Researcher: A single tyrosine lies among the aliphatic and charged side chains of this site on PemK, a growth inhibitor from Pseudomonadota. The binder is an 83-residue minibinder.

Target sequence: MALPTPAPGLVISYAYLWRDQAGAGAEEGRKDRPCAIVLTTRDDEGDTVVYVAPITHSRPEGDHTAVALPPGVKRRLGLDAAASWIITRELNRFVWPGYDLRPVSRDKPDVFAWGFLPVELLEAVKRAVAAHQRAKRLRAVDRG

Starting binder: DEEEELRRIERDFRELFRRLRRFRRRRGLDPNVSNEEEFQRALKQDRASSSVNSDDRQELFSFALQFSLLQDRLRRWRRRLAQ

Modelled complex:
């Protein structure tokens, strides 16, 4: 199995579960979406634990911390042309590779990632996530 | 001033190490954390502990995130110096 090595900045295809849906009892994400790995850690068994932020086409009303993906970044990654934002007020957390990693497309069943965010964009995402954590507004949904 | 920025980065690392030492001391653990390698080792051990509660897990996540941000600042500083 040709899985990518998880690292901060990697954009993966993932069945992300929104915190509101999890709060309503949902156990599975409704659709696959691009998600950026924000942080990786290790557990006591040596497995890699991954924290991902979702990427969406829906401009977040009232969330000035969401990070817009520049069109050039989207083109280099091979993402669609629609305006996109990285949401930074919530994450999914899971042991890599987990049960919700998905191929980027049906015709590429062995490809699970588009590539890496530029370092400056990843830094902006990390800062926004950290601000939410400091303000006790960050929600992390455990998967798996 | 690049030299002043490096001193600020180093100060911020020392403060982060001090905070993890305090966290470990409160939990009755060995507080030996004085450099990046020791910080990462201690953080891995603390995150792996089965006895951590939800509040501790959030604080350990915060330590990991702040460390990652400081490493980004240092990496960026080094890149500027190399130009």
């Amino acid at each position: 199995m040709a899985l990518p090595t998880p690292a901060p900045g990697l954009v993966i295809s993932y069945a992300y579960l929104w915190r509101d849906q999890a709060g309503a009892g949902a156990e599975e994400g409704r659709k696959d979406r691009p998600c950026a790995i924000v942080l990786t850690t290790r557990d006591d068994e040596g497995d890699t634990v991954v924290y991902v932020a979702p990427i969406t086409h829906s401009r977040p009303e009232g969330d000035h911390t969401a990070v817009a993906l520049p069109p050039g970044v989207k083109r280099r990654l091979g993402l669609d042309a629609a305006a996109s934002w990285i949401i930074t007020r919530e994450l999914n957390r899971f042991v890599w590779p987990g049960y919700d990693l998905r191929p980027v497309s049906r015709d590429k069943p062995d490809v699970f990632a588009w590539g890496f965010l530029p370092v400056e964009l990843l830094e902006a995402v990390k800062r926004a996530v950290a601000a939410h954590q400091r303000a006790k507004r960050l929600r992390a949904v455990d998967r798996g | 001033d690049e030299e002043e920025e490096l001193r600020r980065i180093e100060r911020d690392f020392r403060e982060l190490f001090r905070r993890l030492r305090r966290f470990r001391r409160r939990r009755g653990l060995d507080p030996n954390v004085s450099n990046e390698e020791e910080f990462q080792r201690a953080l891995k051990q603390d995150r792996a502990s089965s006895s951590v509660n939800s509040d501790d897990r959030q604080e350990l996540f915060s330590f990991a995130l702040q460390f990652s941000l400081l490493q980004d600042r240092l990496r960026r500083w080094r890149r500027r110096l190399a130009q």

How do they meet?

Modeller: Mostly through the binder's third helix. Its Phe61 rests by the target's Tyr51, and its Leu65, Ser68, Leu69 and Asp72 face the target helix carrying Lys126. All structures and outcomes here are computed, with none measured in a lab.

Researcher: What does Gln58 to Leu do, on the third helix?

Modeller: Predicted binding is greatly improved. Glutamine only grazes the target's Gln133, whereas leucine settles against its Leu138, plausibly adding hydrophobic burial. The binder's Glu59 also gains bonds to the target's Gln133 and Lys136. This variant becomes the incumbent.

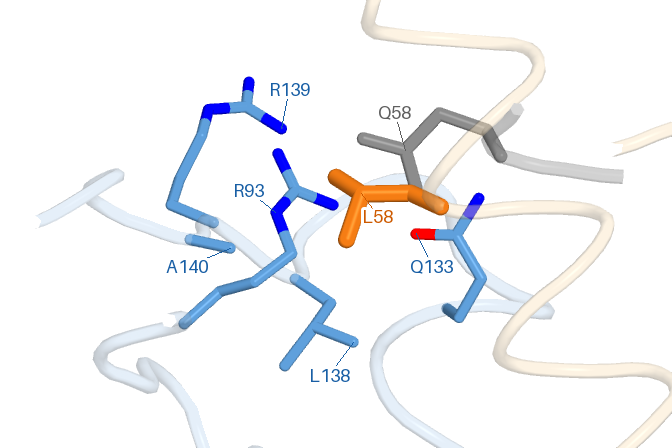
Gln58 to Leu near Gln133 and Leu138, with the old side chain gray, the new one orange and target residues blue. In every panel, a dashed line is a polar contact in that particular model; the text goes by what most predictions agree on, which may be fewer bonds.

Researcher: And Leu58 to Val?

Modeller: It is expected to be a much weaker binder, with no reliable placement on the target. Shorter, branched valine may not reach the target's Leu138, and it suits helices less well.

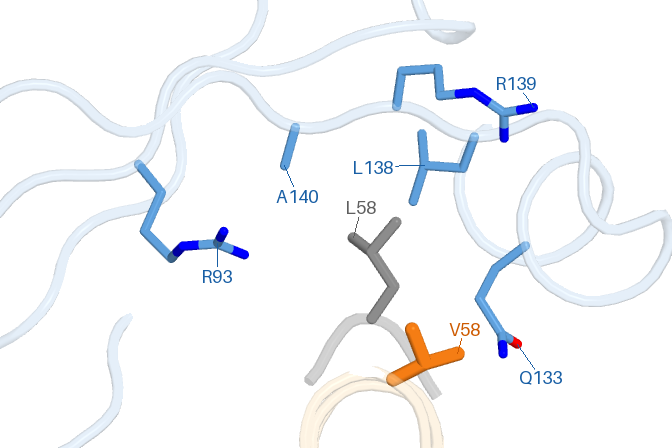
Leu58 to Val near the target's Gln133 and Leu138.

Researcher: Next door, Arg57 to Met?

Modeller: Predicted binding is sharply reduced, and the pose becomes uncertain. Arginine lies against the target's Arg93, so removing a like charge might seem helpful. These contacts don't explain the loss.

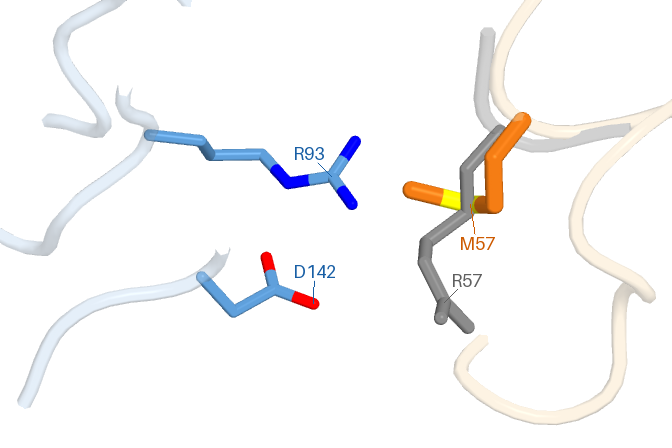
Arg57 to Met, laid onto the earlier pose, with the target's Arg93 and Asp142.

Researcher: On the second helix, Ala48 to Asn?

Modeller: Predicted binding is essentially unchanged. Asparagine keeps alanine's contact with the target's Asp44 and adds a hydrogen bond to its backbone, perhaps just replacing one with water. Alanine stays.

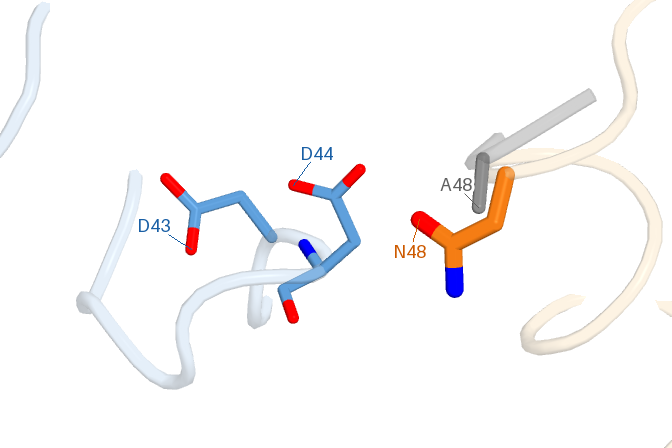
Ala48 to Asn beside the target's Asp43 and Asp44.

Researcher: What about Ser68 to Ala?

Modeller: Expect a far weaker binder, for which no dependable pose emerges. Serine hydrogen-bonds to the target's Lys126 and alanine cannot, which suggests that this hydroxyl helps hold the third helix in position.

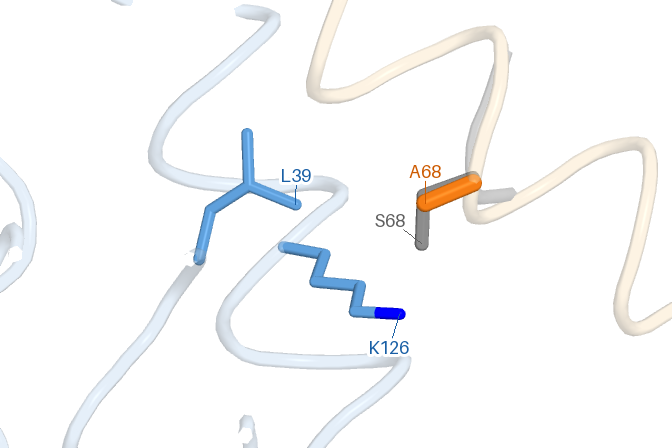
Ser68 to Ala, laid onto the earlier pose, with the target's Leu39 and Lys126.

Researcher: Further along that helix, Arg76 to Ile?

Modeller: Predicted binding is reduced. Arginine's salt bridge with the target's Glu123 gives way to a glancing contact, and the binder's Asp72 no longer rests against that glutamate. The carboxylate probably prefers a polar partner.

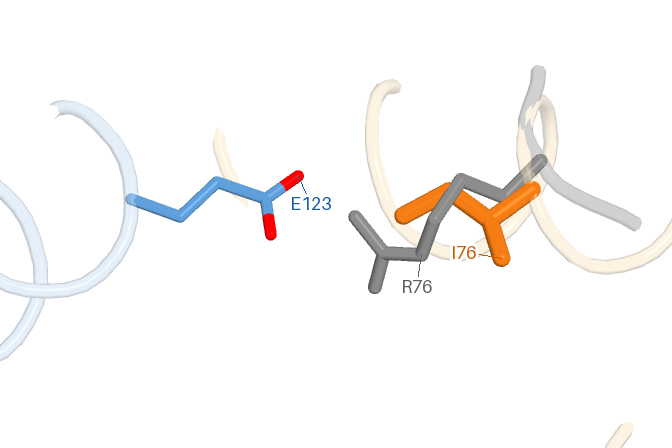
Arg76 to Ile opposite the target's Glu123.

Researcher: How does Gln66 to Leu fare?

Modeller: It is expected to bind much more weakly, and cannot be placed with confidence. Glutamine only brushes the target's Ala130 and Arg134, too little contact to account for the drop.

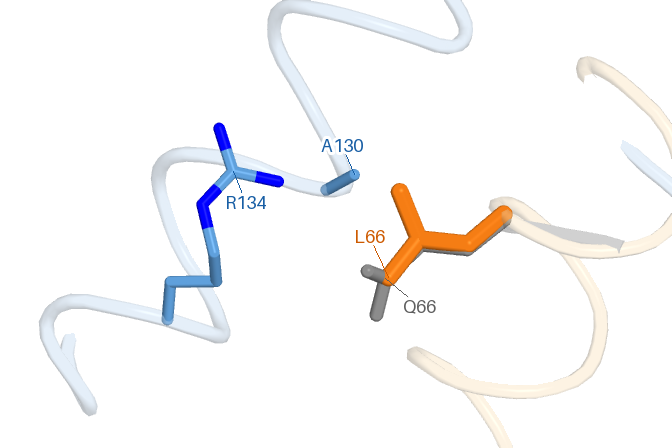
Gln66 to Leu, laid onto the earlier pose, with the target's Ala130 and Arg134.

Researcher: And Leu58 to Glu?

Modeller: Predicted binding is reduced. Glutamate trades the contact with the target's Leu138 for a salt bridge with its Arg93. The pose shifts, and the binder's Arg47 and Ala48 leave the target's Thr41 and Asp44. The ion pair apparently cannot replace leucine's fit, so Leu58 stays.

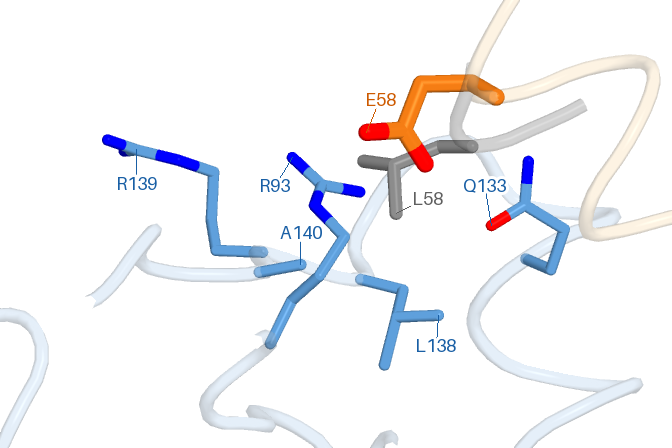
Leu58 to Glu near the target's Arg93 and Leu138.

Researcher: One turn on, Ser62 to Gly?

Modeller: This is expected to be a stronger binder, and it becomes the incumbent. Serine presses against the target's Gln133, which glycine hardly meets, and the binder's Glu59 loses its bonds to Gln133 and Lys136. Lost contacts don't explain a gain, though removing the side chain might ease crowding.

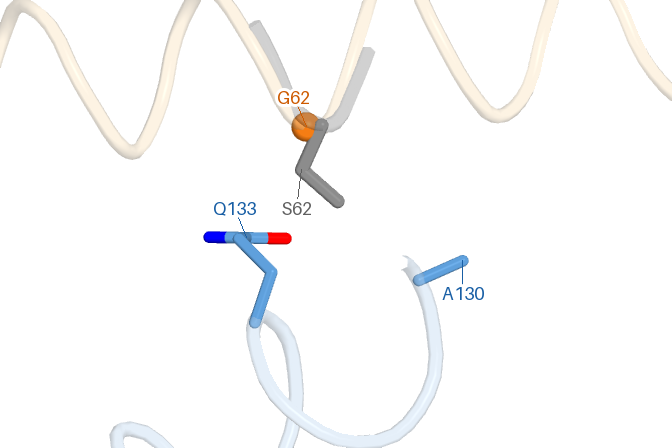
Ser62 to Gly facing the target's Ala130 and Gln133.

Researcher: What happens with Leu65 to Glu?

Modeller: Predicted binding is heavily reduced. Leucine nestles among the target's Lys126, Val129 and Ala130. Glutamate forms a salt bridge with Lys126, but loses Val129 and sits near the like-charged Glu123 in a shifted pose. This spot seems to need a nonpolar side chain.

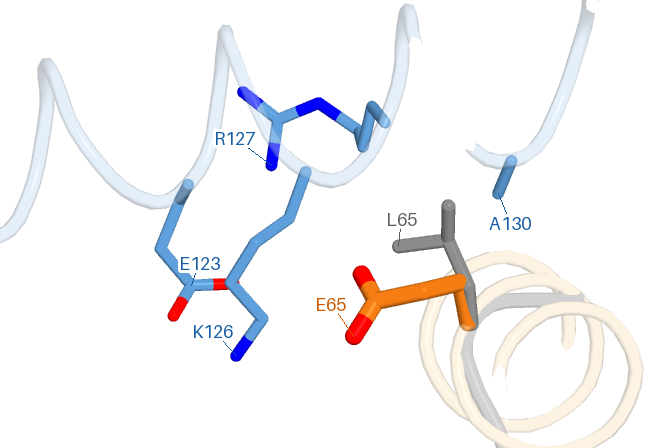
Leu65 to Glu, with the old binder laid onto the new pose, near the target's Glu123, Lys126 and Ala130.

Researcher: Back on the second helix, Ala48 to Ser?

Modeller: Predicted binding stays about level. Like asparagine, serine touches the target's Asp44 and hydrogen-bonds to its backbone, to no evident benefit. The incumbent stands.

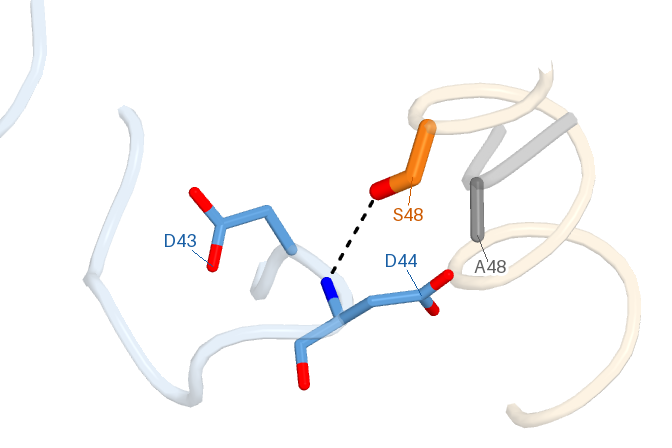
Ala48 to Ser beside the target's Asp43 and Asp44.

Researcher: On the first helix, Arg19 to Glu?

Modeller: There is no real change in predicted binding. Arginine skims the target's Arg134, while glutamate forms a salt bridge with it. Water may screen such a peripheral pair, and the edit is not kept.

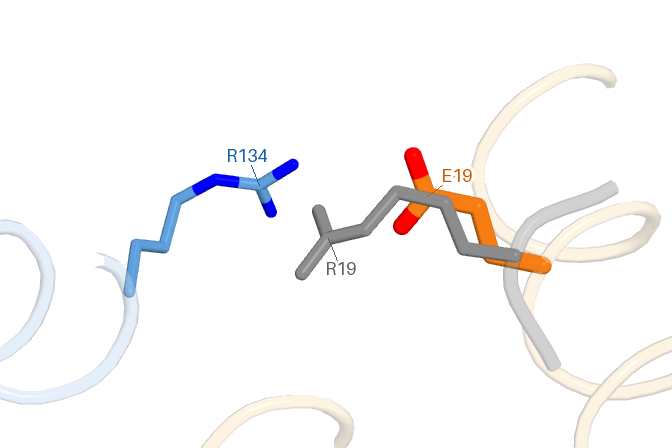
Arg19 to Glu opposite the target's Arg134.

Researcher: How about Arg76 to His?

Modeller: Predicted binding holds steady. Histidine replaces the salt bridge to the target's Glu123 with a hydrogen bond and close contact, while the binder's Arg75 picks up a bridge to it. Unlike isoleucine, it keeps a polar link, which may suffice. Arg76 stays.

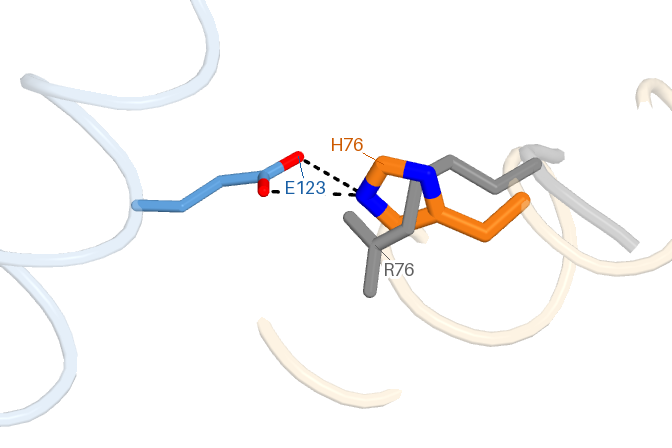
Arg76 to His opposite the target's Glu123.

Researcher: And Glu59 to Gln?

Modeller: Predicted binding is about the same. Both side chains only graze the target's Gln133, so the charge seems dispensable in this incumbent, which remains as it is.

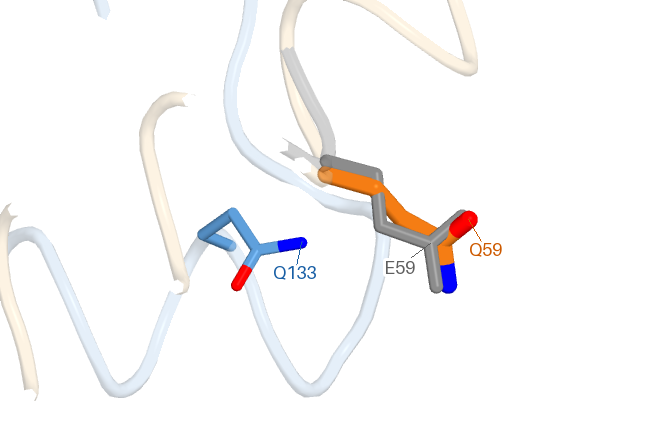
Glu59 to Gln near the target's Gln133.

Researcher: What does Phe61 to Ala do?

Modeller: It gives what should be a weaker binder in the predictions. The ring touches the target's Leu39, Tyr51, Leu91, Val129 and Leu138, but alanine reaches only Tyr51. Neighbouring binder residues gain contacts, apparently too little to make up for the emptied hydrophobic pocket.

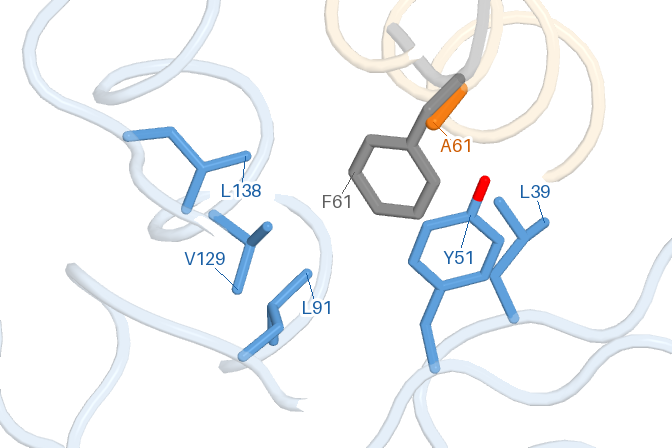
Phe61 to Ala among the target's Leu39, Tyr51, Leu91, Val129 and Leu138.

Researcher: And Phe61 to Trp?

Modeller: Predicted binding is greatly reduced. Tryptophan keeps all of phenylalanine's partners and adds the target's Val38, so the contacts alone don't show why. The larger ring may fit the pocket awkwardly. Phe61 stays.

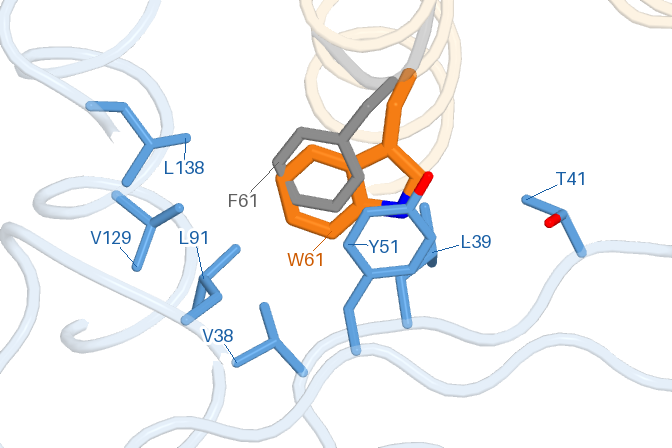
Phe61 to Trp among target residues including Val38, Leu39, Tyr51 and Leu91.

Researcher: What about Ala48 to Gly?

Modeller: Predicted binding is effectively unchanged. Contact with the target's Asp44 fades, while the binder's Arg47 gains a hydrogen bond to the target's Arg42 backbone. Position 48 seems tolerant, and alanine remains.

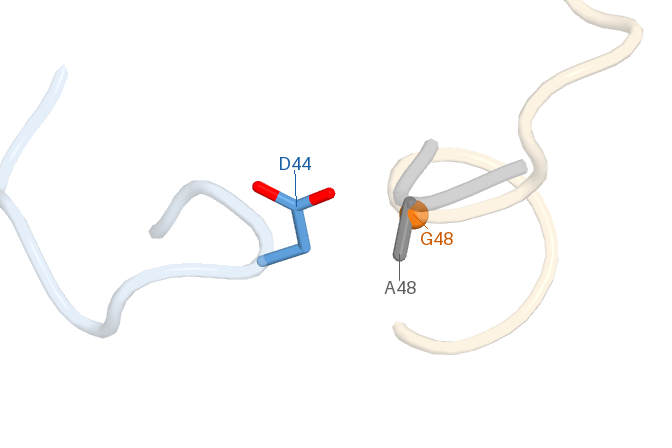
Ala48 to Gly beside the target's Asp44.

Researcher: And Asp72 to Lys?

Modeller: That is expected to be a far weaker binder. Aspartate forms a salt bridge with the target's Lys126 despite lying near its Glu123. Lysine still touches Glu123 but loses the bridge, which probably matters more than relieving the repulsion.

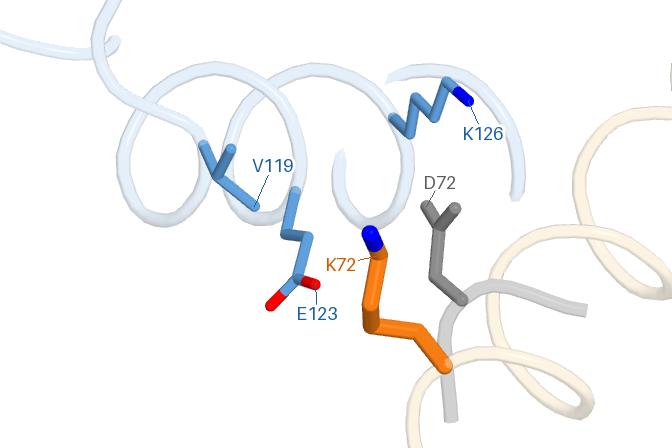
Asp72 to Lys near the target's Glu123 and Lys126.

Researcher: Which design comes out best overall?

Modeller: The one carrying Gln58 to Leu and Ser62 to Gly. Its predicted binding is greatly improved over the start, and its modelled interface is confident.

Final binder: DEEEELRRIERDFRELFRRLRRFRRRRGLDPNVSNEEEFQRALKQDRASSSVNSDDRLELFGFALQFSLLQDRLRRWRRRLAQ

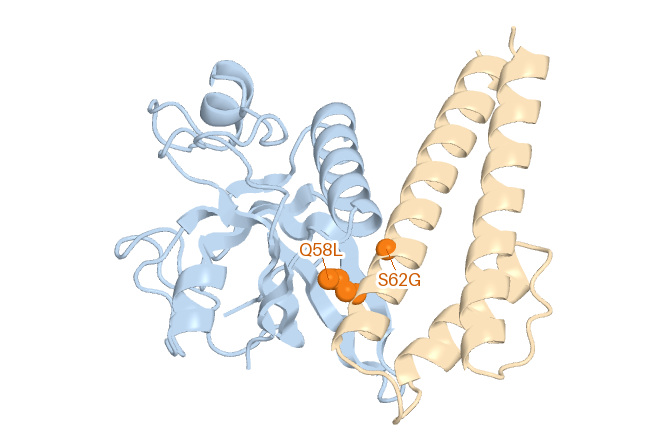
The final complex, with the target pale blue, the binder pale orange and the side chains that differ from the start as orange spheres.

Researcher: So what does this target want from a binder?

Modeller: The predictions favor a well-fitted hydrophobic centre on the third helix: Phe61 in the pocket by the target's Tyr51, Leu58 against its Leu138, and Leu65 by its Val129 and Ala130, with glycine preferred to serine at 62. Beside that centre, they favor the hydroxyl of Ser68 and the carboxylate of Asp72 for the target's Lys126, and arginine or histidine at 76 for its Glu123. Binder positions 19, 48 and 59 tolerate the edits tried.

They disfavor shrinking or enlarging Phe61, shortening Leu58, putting glutamate at 58 or 65, reversing the charge at 72, and the nonpolar replacements at 57, 66, 68 and 76. Here, an extra hydrogen bond or salt bridge is not enough by itself to improve predicted binding.